Designing a minibinder against a RelE/ParE family toxin

How can a small protein hold a surface that is both greasy and charged? This site, on a type II toxin-antitoxin system RelE/ParE family toxin from Cyanophyceae, mixes alanines and other nonpolar residues with lysines and arginines, and burying one kind can leave the other without water or a partner. All structures and outcomes here are computed, and none has been checked by experiment.

The target: MPETRVVFYQEEEGEVPVLDWLTRLLQEDRKGYANCVARIKQLGASGYELRRPAVDYLRDGIYELRAKHIHVQYRILYFFHGQNVAILAHAIIKEDTSVPPIDIERAIARKLVFEKNPEVHTYVKEQRDGQD

The starting binder, 75 residues long: QSLLTFFFNNIYSEDNDEAQDEFADGFLAYLDRYLRRALRSGGGSSESVKDRFFNDDDVFDDFLEEYVREYLRRQ

A model of the two together, with the target as the first chain:
């Protein structure tokens, strides 16, 4: 399956952590935003076939998508749902040599929550109230 | 899907900071024009425009078509 639907993890209360993080980048670190978008599009085009150096496997079903701008490194932690959907669970600006365990644990917790009730935790624009 | 494959294989390499920076400048300029037009034409909320951008493959793909064409013209 070369093409993968990339979606954002959504909290039951409505927050969308990775989308909110990207929105802040667009305001505060615009080139970082652009390069993160490029890698997200690459993930959608390649899915689970995307390899190092663009991604790496961490643990417990969590992968990292790697983006950068000059010396700033971004990591978007994601997991797959089946073979055709990638869920963007958590994102950071990396400040150490590795992704901190607390951030990996955050993504793992969201994966477990998602798997129990995927529809509640999938952000889609058609779930908006009062649109158009 | 030759456009995305061509872009990632030939233009947007991980080892080329200049190429990534040039892409970022071009994409952000395109995005600013797109968002200004969408706000003017649609009159919708910022969330509606944001949803079209993040979930609308056409915006990135339309930009990329122009960007790759210009890249090839200059080679």
């Amino acid at each position: 399956m070369p093409e993968t639907r990339v979606v954002f993890y959504q909290e039951e209360e409505g927050e969308v952590p990775v989308l909110d993080w990207l929105t802040r980048l667009l305001q505060e670190d615009r080139k970082g935003y652009a390069n993160c978008v490029a890698r997200i599009k690459q993930l959608g085009a390649s899915g689970y076939e995307l390899r190092r150096p663009a991604v790496d496997y961490l643990r417990d079903g969590i992968y990292e998508l790697r983006a950068k701008h000059i010396h700033v490194q971004y990591r978007i932690l994601y997991f797959f749902h089946g073979q055709n959907v990638a869920i963007l669970a958590h994102a950071i600006i990396k400040e150490d040599t590795s992704v901190p365990p607390i951030d990996i644990e955050r993504a793992i917790a969201r994966k477990l929550v998602f798997e129990k009730n995927p529809e509640v935790h999938t952000y889609v624009k058609e779930q908006r109230d009062g649109q158009d | 899907q030759s456009l995305l494959t061509f872009f990632f294989n030939n233009i947007y390499s991980e080892d080329n900071d200049e190429a990534q920076d040039e892409f970022a400048d071009g994409f952000l300029a395109y995005l600013d024009r797109y968002l200004r037009r969408a706000l003017r034409s649609g009159g919708g909320s910022s969330e509606s425009v944001k949803d079209r951008f993040f979930n609308d493959d056409d915006v990135f793909d339309d930009f990329l078509e122009e960007y790759v064409r210009e890249y090839l013209r200059r080679q």

Each mutant is compared with the template, the best design so far. Target residues are marked as such; all others are the binder's.

The first mutant carries F54Y, D57S and F60S. In helix 3, F54 touches target L19, L22 and Y33; in helix 4, D57 pairs with target K41 and F60 covers target V37, A38 and K41. Is the target held more firmly? No, less firmly, the prediction says. The binder shifts, and Y54 and S57 hydrogen-bond to target T23, probably poor compensation for a lost ring and salt bridge.

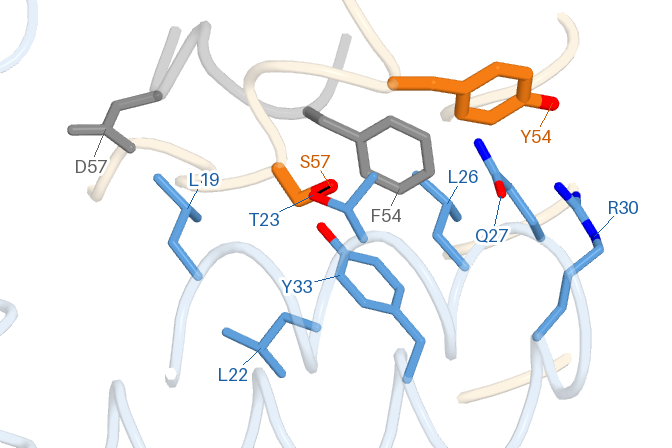
F54Y and D57S near target T23, L26 and Y33, with old side chains gray, new ones orange and target residues blue. Only one of the repeated predictions is pictured each time, with dashes for its possible hydrogen bonds; some don't hold up in repeat predictions, and the text doesn't count them.

Next come E14H, F27M and L28F. Loop residue E14 pairs with target R39; in helix 2, F27 touches target A34 and V37, and L28 target R30, K31 and A34. Is predicted binding better? It is worse. In a shifted pose, H14 trades the salt bridge for a hydrogen bond, F28 reaches target L26, and M27 only grazes target A34, perhaps leaving that nonpolar patch underfilled.

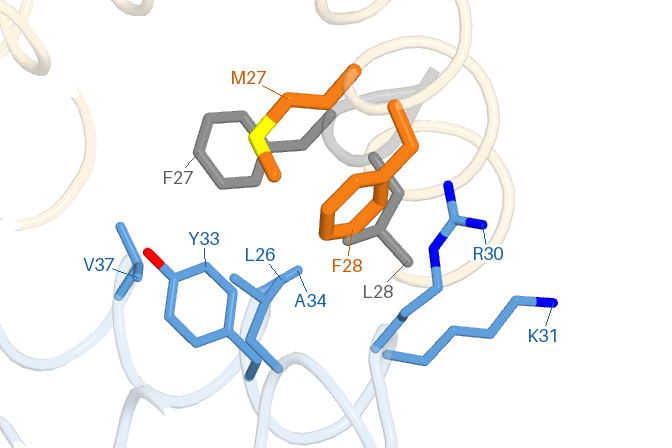
L28F and F27M near target L26, R30, Y33 and A34.

E14S and L28V shorten two of those side chains, while N16D alters a loop residue without steady contacts. Is the modelled complex more or less stable? Less stable. The binder moves, S14 hydrogen-bonds to target R39 and Q42, and D16 stays free. V28 misses target A34, possibly for lack of reach.

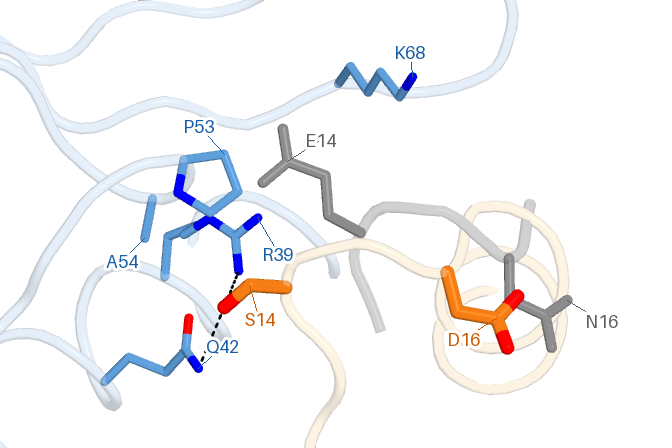
E14S and N16D near target R39, Q42 and K68.

N9 in helix 1 has no steady partner, and Q20 in helix 2 hydrogen-bonds to target K68. Do N9S and Q20N tighten the predicted hold? No, it is about as firm, and the template stays. N20 bonds to target N35 instead, apparently an even exchange.

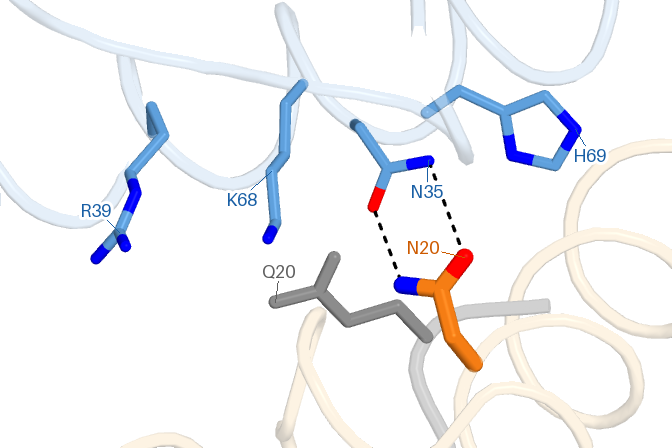
Q20N near target N35 and K68.

Neither T5 in helix 1 nor D15 in the loop steadily touches the target. Do T5L and D15G improve predicted binding? It is essentially unchanged, and neither is kept. The new residues also stay clear, which likely explains the tie.

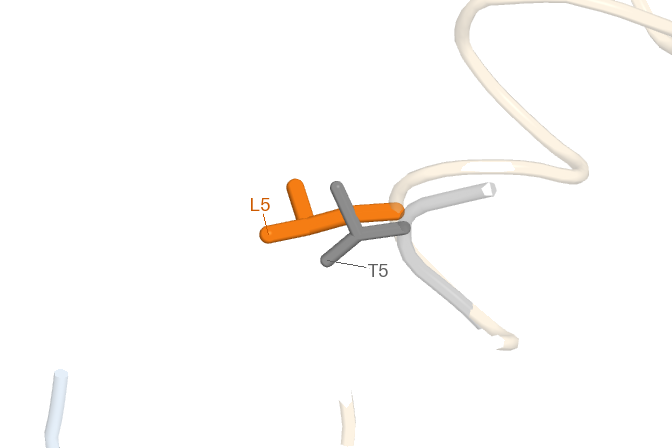
T5L, with no target residue close enough to draw.

Now N9S joins F53L and F54L, which replace helix 3 rings lying against target Y33. Does the computed complex gain or lose stability? It gains, and this mutant becomes the template. The binder resettles: S9 hydrogen-bonds to the backbone of target A45, L54 meets target L26, and L53 has no steady contact. T5 reaches target A45, while E14 loses its salt bridge. Smaller side chains may permit this seating, but no change is isolated.

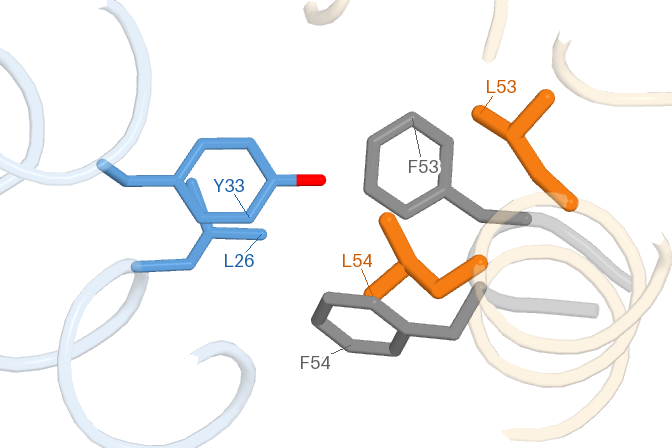
F54L and F53L near target L26 and Y33.

Consider Y12A, D51E and N55T. Loop residue Y12 covers target A38 and Q42; in helix 3, D51 is free and N55 makes a backbone hydrogen bond to target Y123. Is the grip firmer? It is predicted to be far weaker. The binder slides, E51 bonds to target Y123, and T55 touches target F8, L19 and Y123. A12 merely brushes target R39, suggesting the ring is missed.

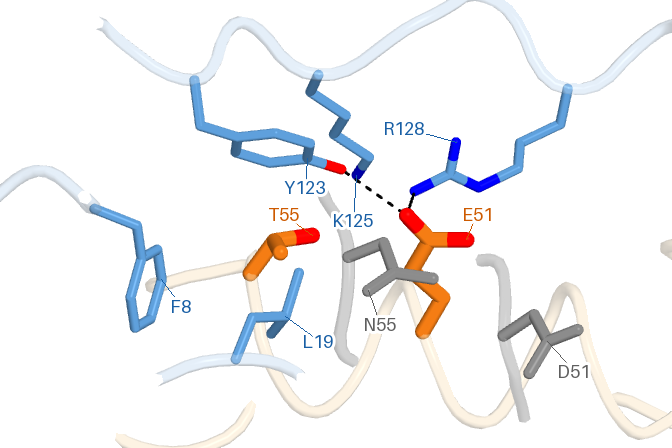
N55T and D51E near target F8, L19 and Y123.

Another mutant combines Q20N, D51E and L64E. Q20 now skims target N35 and R39, and L64 in helix 4 leans on target K41. Is predicted binding better? It is much worse. N20 remains marginal, E51 approaches the like-charged target E126, and E64 makes no steady contact. Losing leucine against the lysine's hydrocarbon stem may contribute.

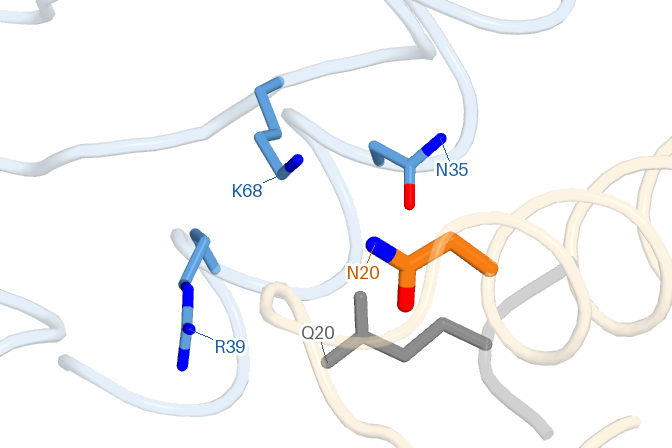
Q20N near target N35, R39 and K68.

E14 now only grazes target R39, P53 and A54. With E14T and D51E, is the modelled complex more or less stable? More stable, making this the template. T14 hydrogen-bonds to target Q42 and, through backbone, target R39, and nestles against target P53 and A54. Threonine, offering both hydroxyl and methyl, seems the likelier contributor, since E51 has no steady partner, but neither is tested alone.

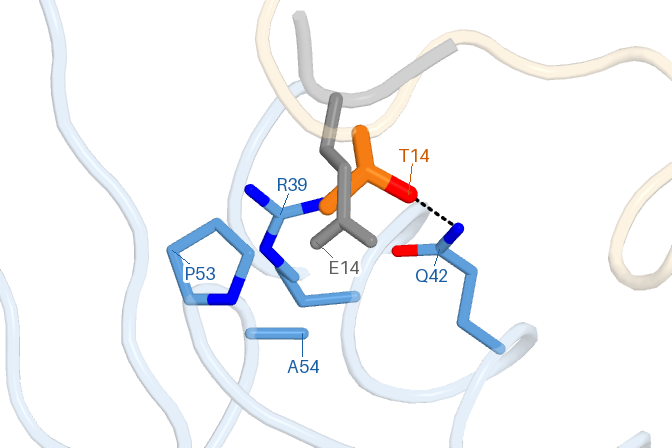
E14T near target R39, Q42, P53 and A54.

F8 in helix 1 spans target A38, K41 and Q42, D25 in helix 2 pairs with target K31, and F27 touches target Y33 and A34. Do F8M, D25N and F27Y hold the target more firmly? Far less firmly, in the model. The binder shifts, Y27 touches target A34 and V37, M8 keeps only target Q42, and N25 just hydrogen-bonds to the lysine. Lost coverage and charge could both matter.

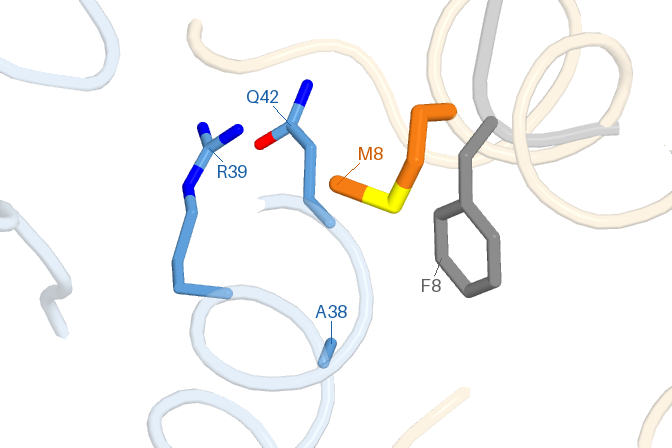
F8M near target A38, R39 and Q42.

T5 now hydrogen-bonds to target E3 and touches target A45, while loop residue S13 skims target R39. Is predicted binding better after T5M, S13Q and D25R? It is far worse. M5 touches target M1, E3 and A45 without the hydrogen bond, and Q13 is free. R25 probably repels target K31, which aspartate attracted.

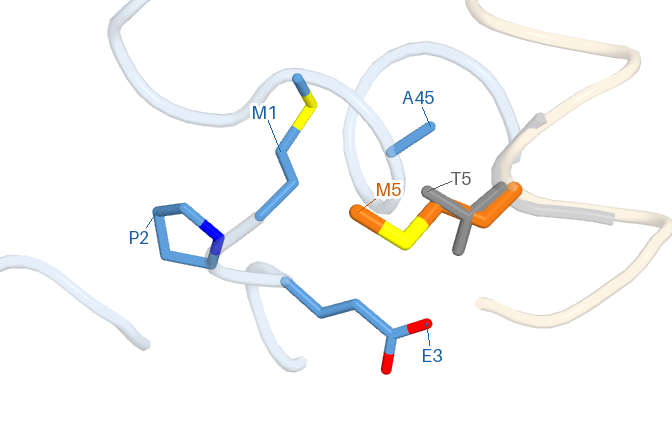
T5M near target M1, E3 and A45.

L4F replaces a currently unengaged helix 1 residue, and T5L replaces its neighbor beside target E3. What happens to computed stability? It falls steeply. F4 reaches target K41 and A45, but L5 loses contact and T14 loses its hydrogen bonds, so the added bulk may unseat this end.

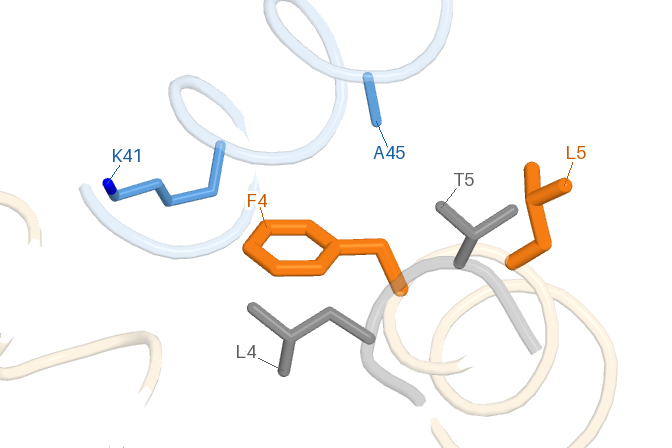
T5L and L4F near target K41 and A45.

Pair T5L instead with Q20N, at the fringe of target N35 and R39. Is the predicted hold firmer? No, weaker. N20 stays peripheral, and L5 touches target E3 and A45 but lacks a hydroxyl. Both changes appeared in neutral mutants earlier, when T5 had no hydrogen bond to lose.

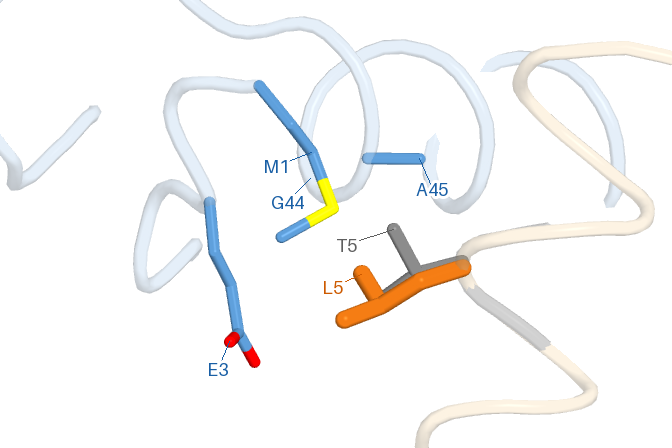
T5L near target E3 and A45.

T5V, Y12A and D25P alter the residues facing target E3, A38 and K31, respectively. Does predicted binding improve? It is far worse, and no reliable bound arrangement emerges, so contacts cannot explain it. A hydroxyl, a ring and a charge disappear, and proline may disrupt helix 2.

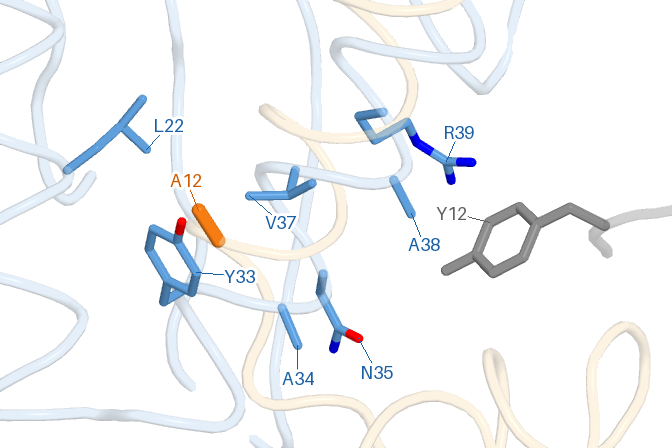
Y12A, laid onto the template's pose, near target N35, A38 and R39.

F8Y adds a hydroxyl to the ring over target A38, K41 and Q42, and S9N enlarges a residue skimming target M1, A45 and S46. Is the modelled complex more or less stable? Much less stable. Y8 gains backbone hydrogen bonding at target A38 and Q42 but leaves target K41, while N9 and T5 disengage. The hydroxyl may misalign helix 1.

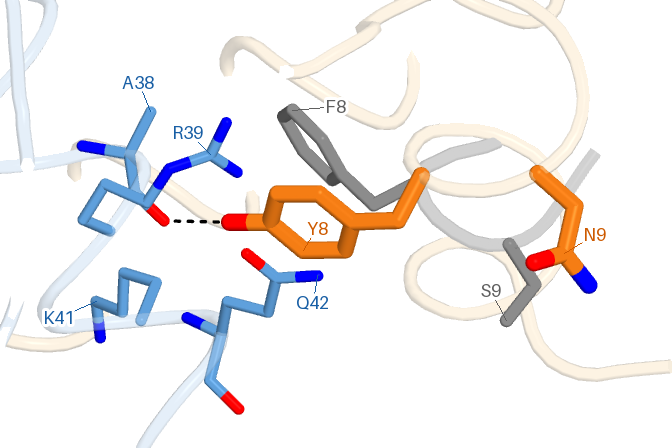
F8Y and S9N near target A38, K41 and Q42.

F8R replaces that same ring, L28Q the leucine over target R30, K31 and A34, and L31F a helix 2 contact with target L26. Is the grip firmer? Far weaker, by prediction. R8 turns to target M1 and A45, Q28 misses target A34, and F31 adds target R30. Polar replacements seem to leave target A38 and A34 without their usual partners.

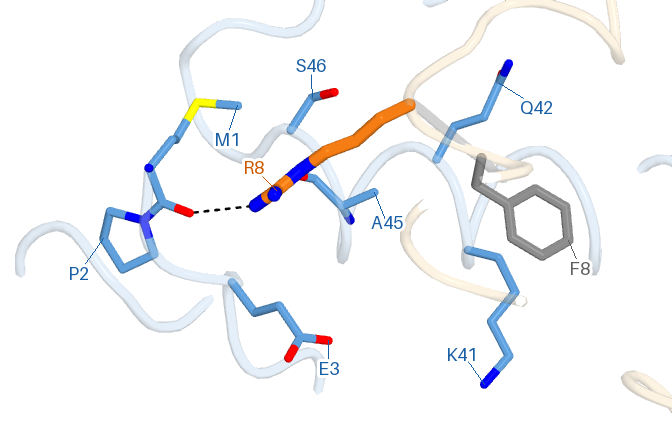
F8R near target M1, K41 and A45.

At two of those positions, do F8L and L28E improve predicted binding? No, it worsens. E28 forms a salt bridge with target K31 but leaves target A34, and L8 retains target K41 and Q42 but not A38. The charge pair apparently cannot repay the lost packing.

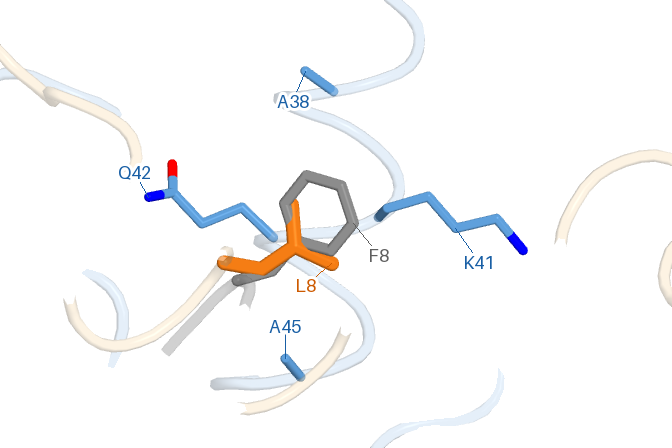
F8L near target A38, K41 and Q42.

A24 in helix 2 grazes target A34 and N35, and loop residue D56 rests against target K125. With A24I and D56N, does computed stability rise or fall? It falls. I24 makes fuller contact, but D21 loses its salt bridge to target K31 and N56 scarcely reaches target K125. Crowding or lost charge could be responsible.

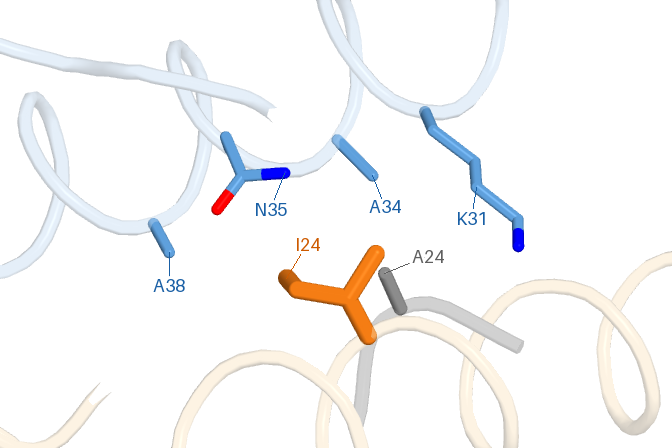
A24I near target K31, A34 and N35.

The best design carries N9S, E14T, D51E, F53L and F54L. It is predicted to bind far better than the start, with a confidently modelled interface.

Its sequence: QSLLTFFFSNIYSTDNDEAQDEFADGFLAYLDRYLRRALRSGGGSSESVKERLLNDDDVFDDFLEEYVREYLRRQ

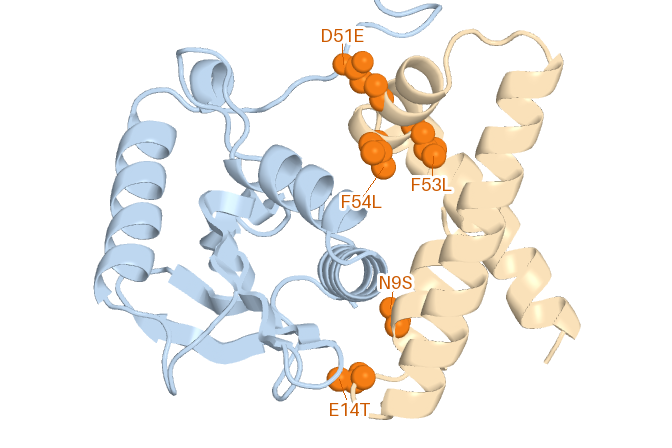
The final complex, with the target pale blue, the binder pale orange and changed side chains as orange spheres.

The predictions favor nonpolar cover along the target's helical face: aromatic F8 and Y12 over target A38 and Q42, F27 and L28 over target A34, L31 and L54 at target L26, and F60 and L64 along target K41. In the final pose they favor small hydroxyl-bearing residues at 5 and 14, beside target E3 and Q42. Acids meet the basic rim: D17 with target K68, D21 and D25 with target K31, D32 with target R30, D58 with target K125, and D61 with target K41.

They disfavor stripping the rings at 8, 12 or 60, making 28 or 64 polar, adding bulk at 4 and 5, and removing or reversing the charge at 25. Because every mutant combines changes, these preferences remain inferences.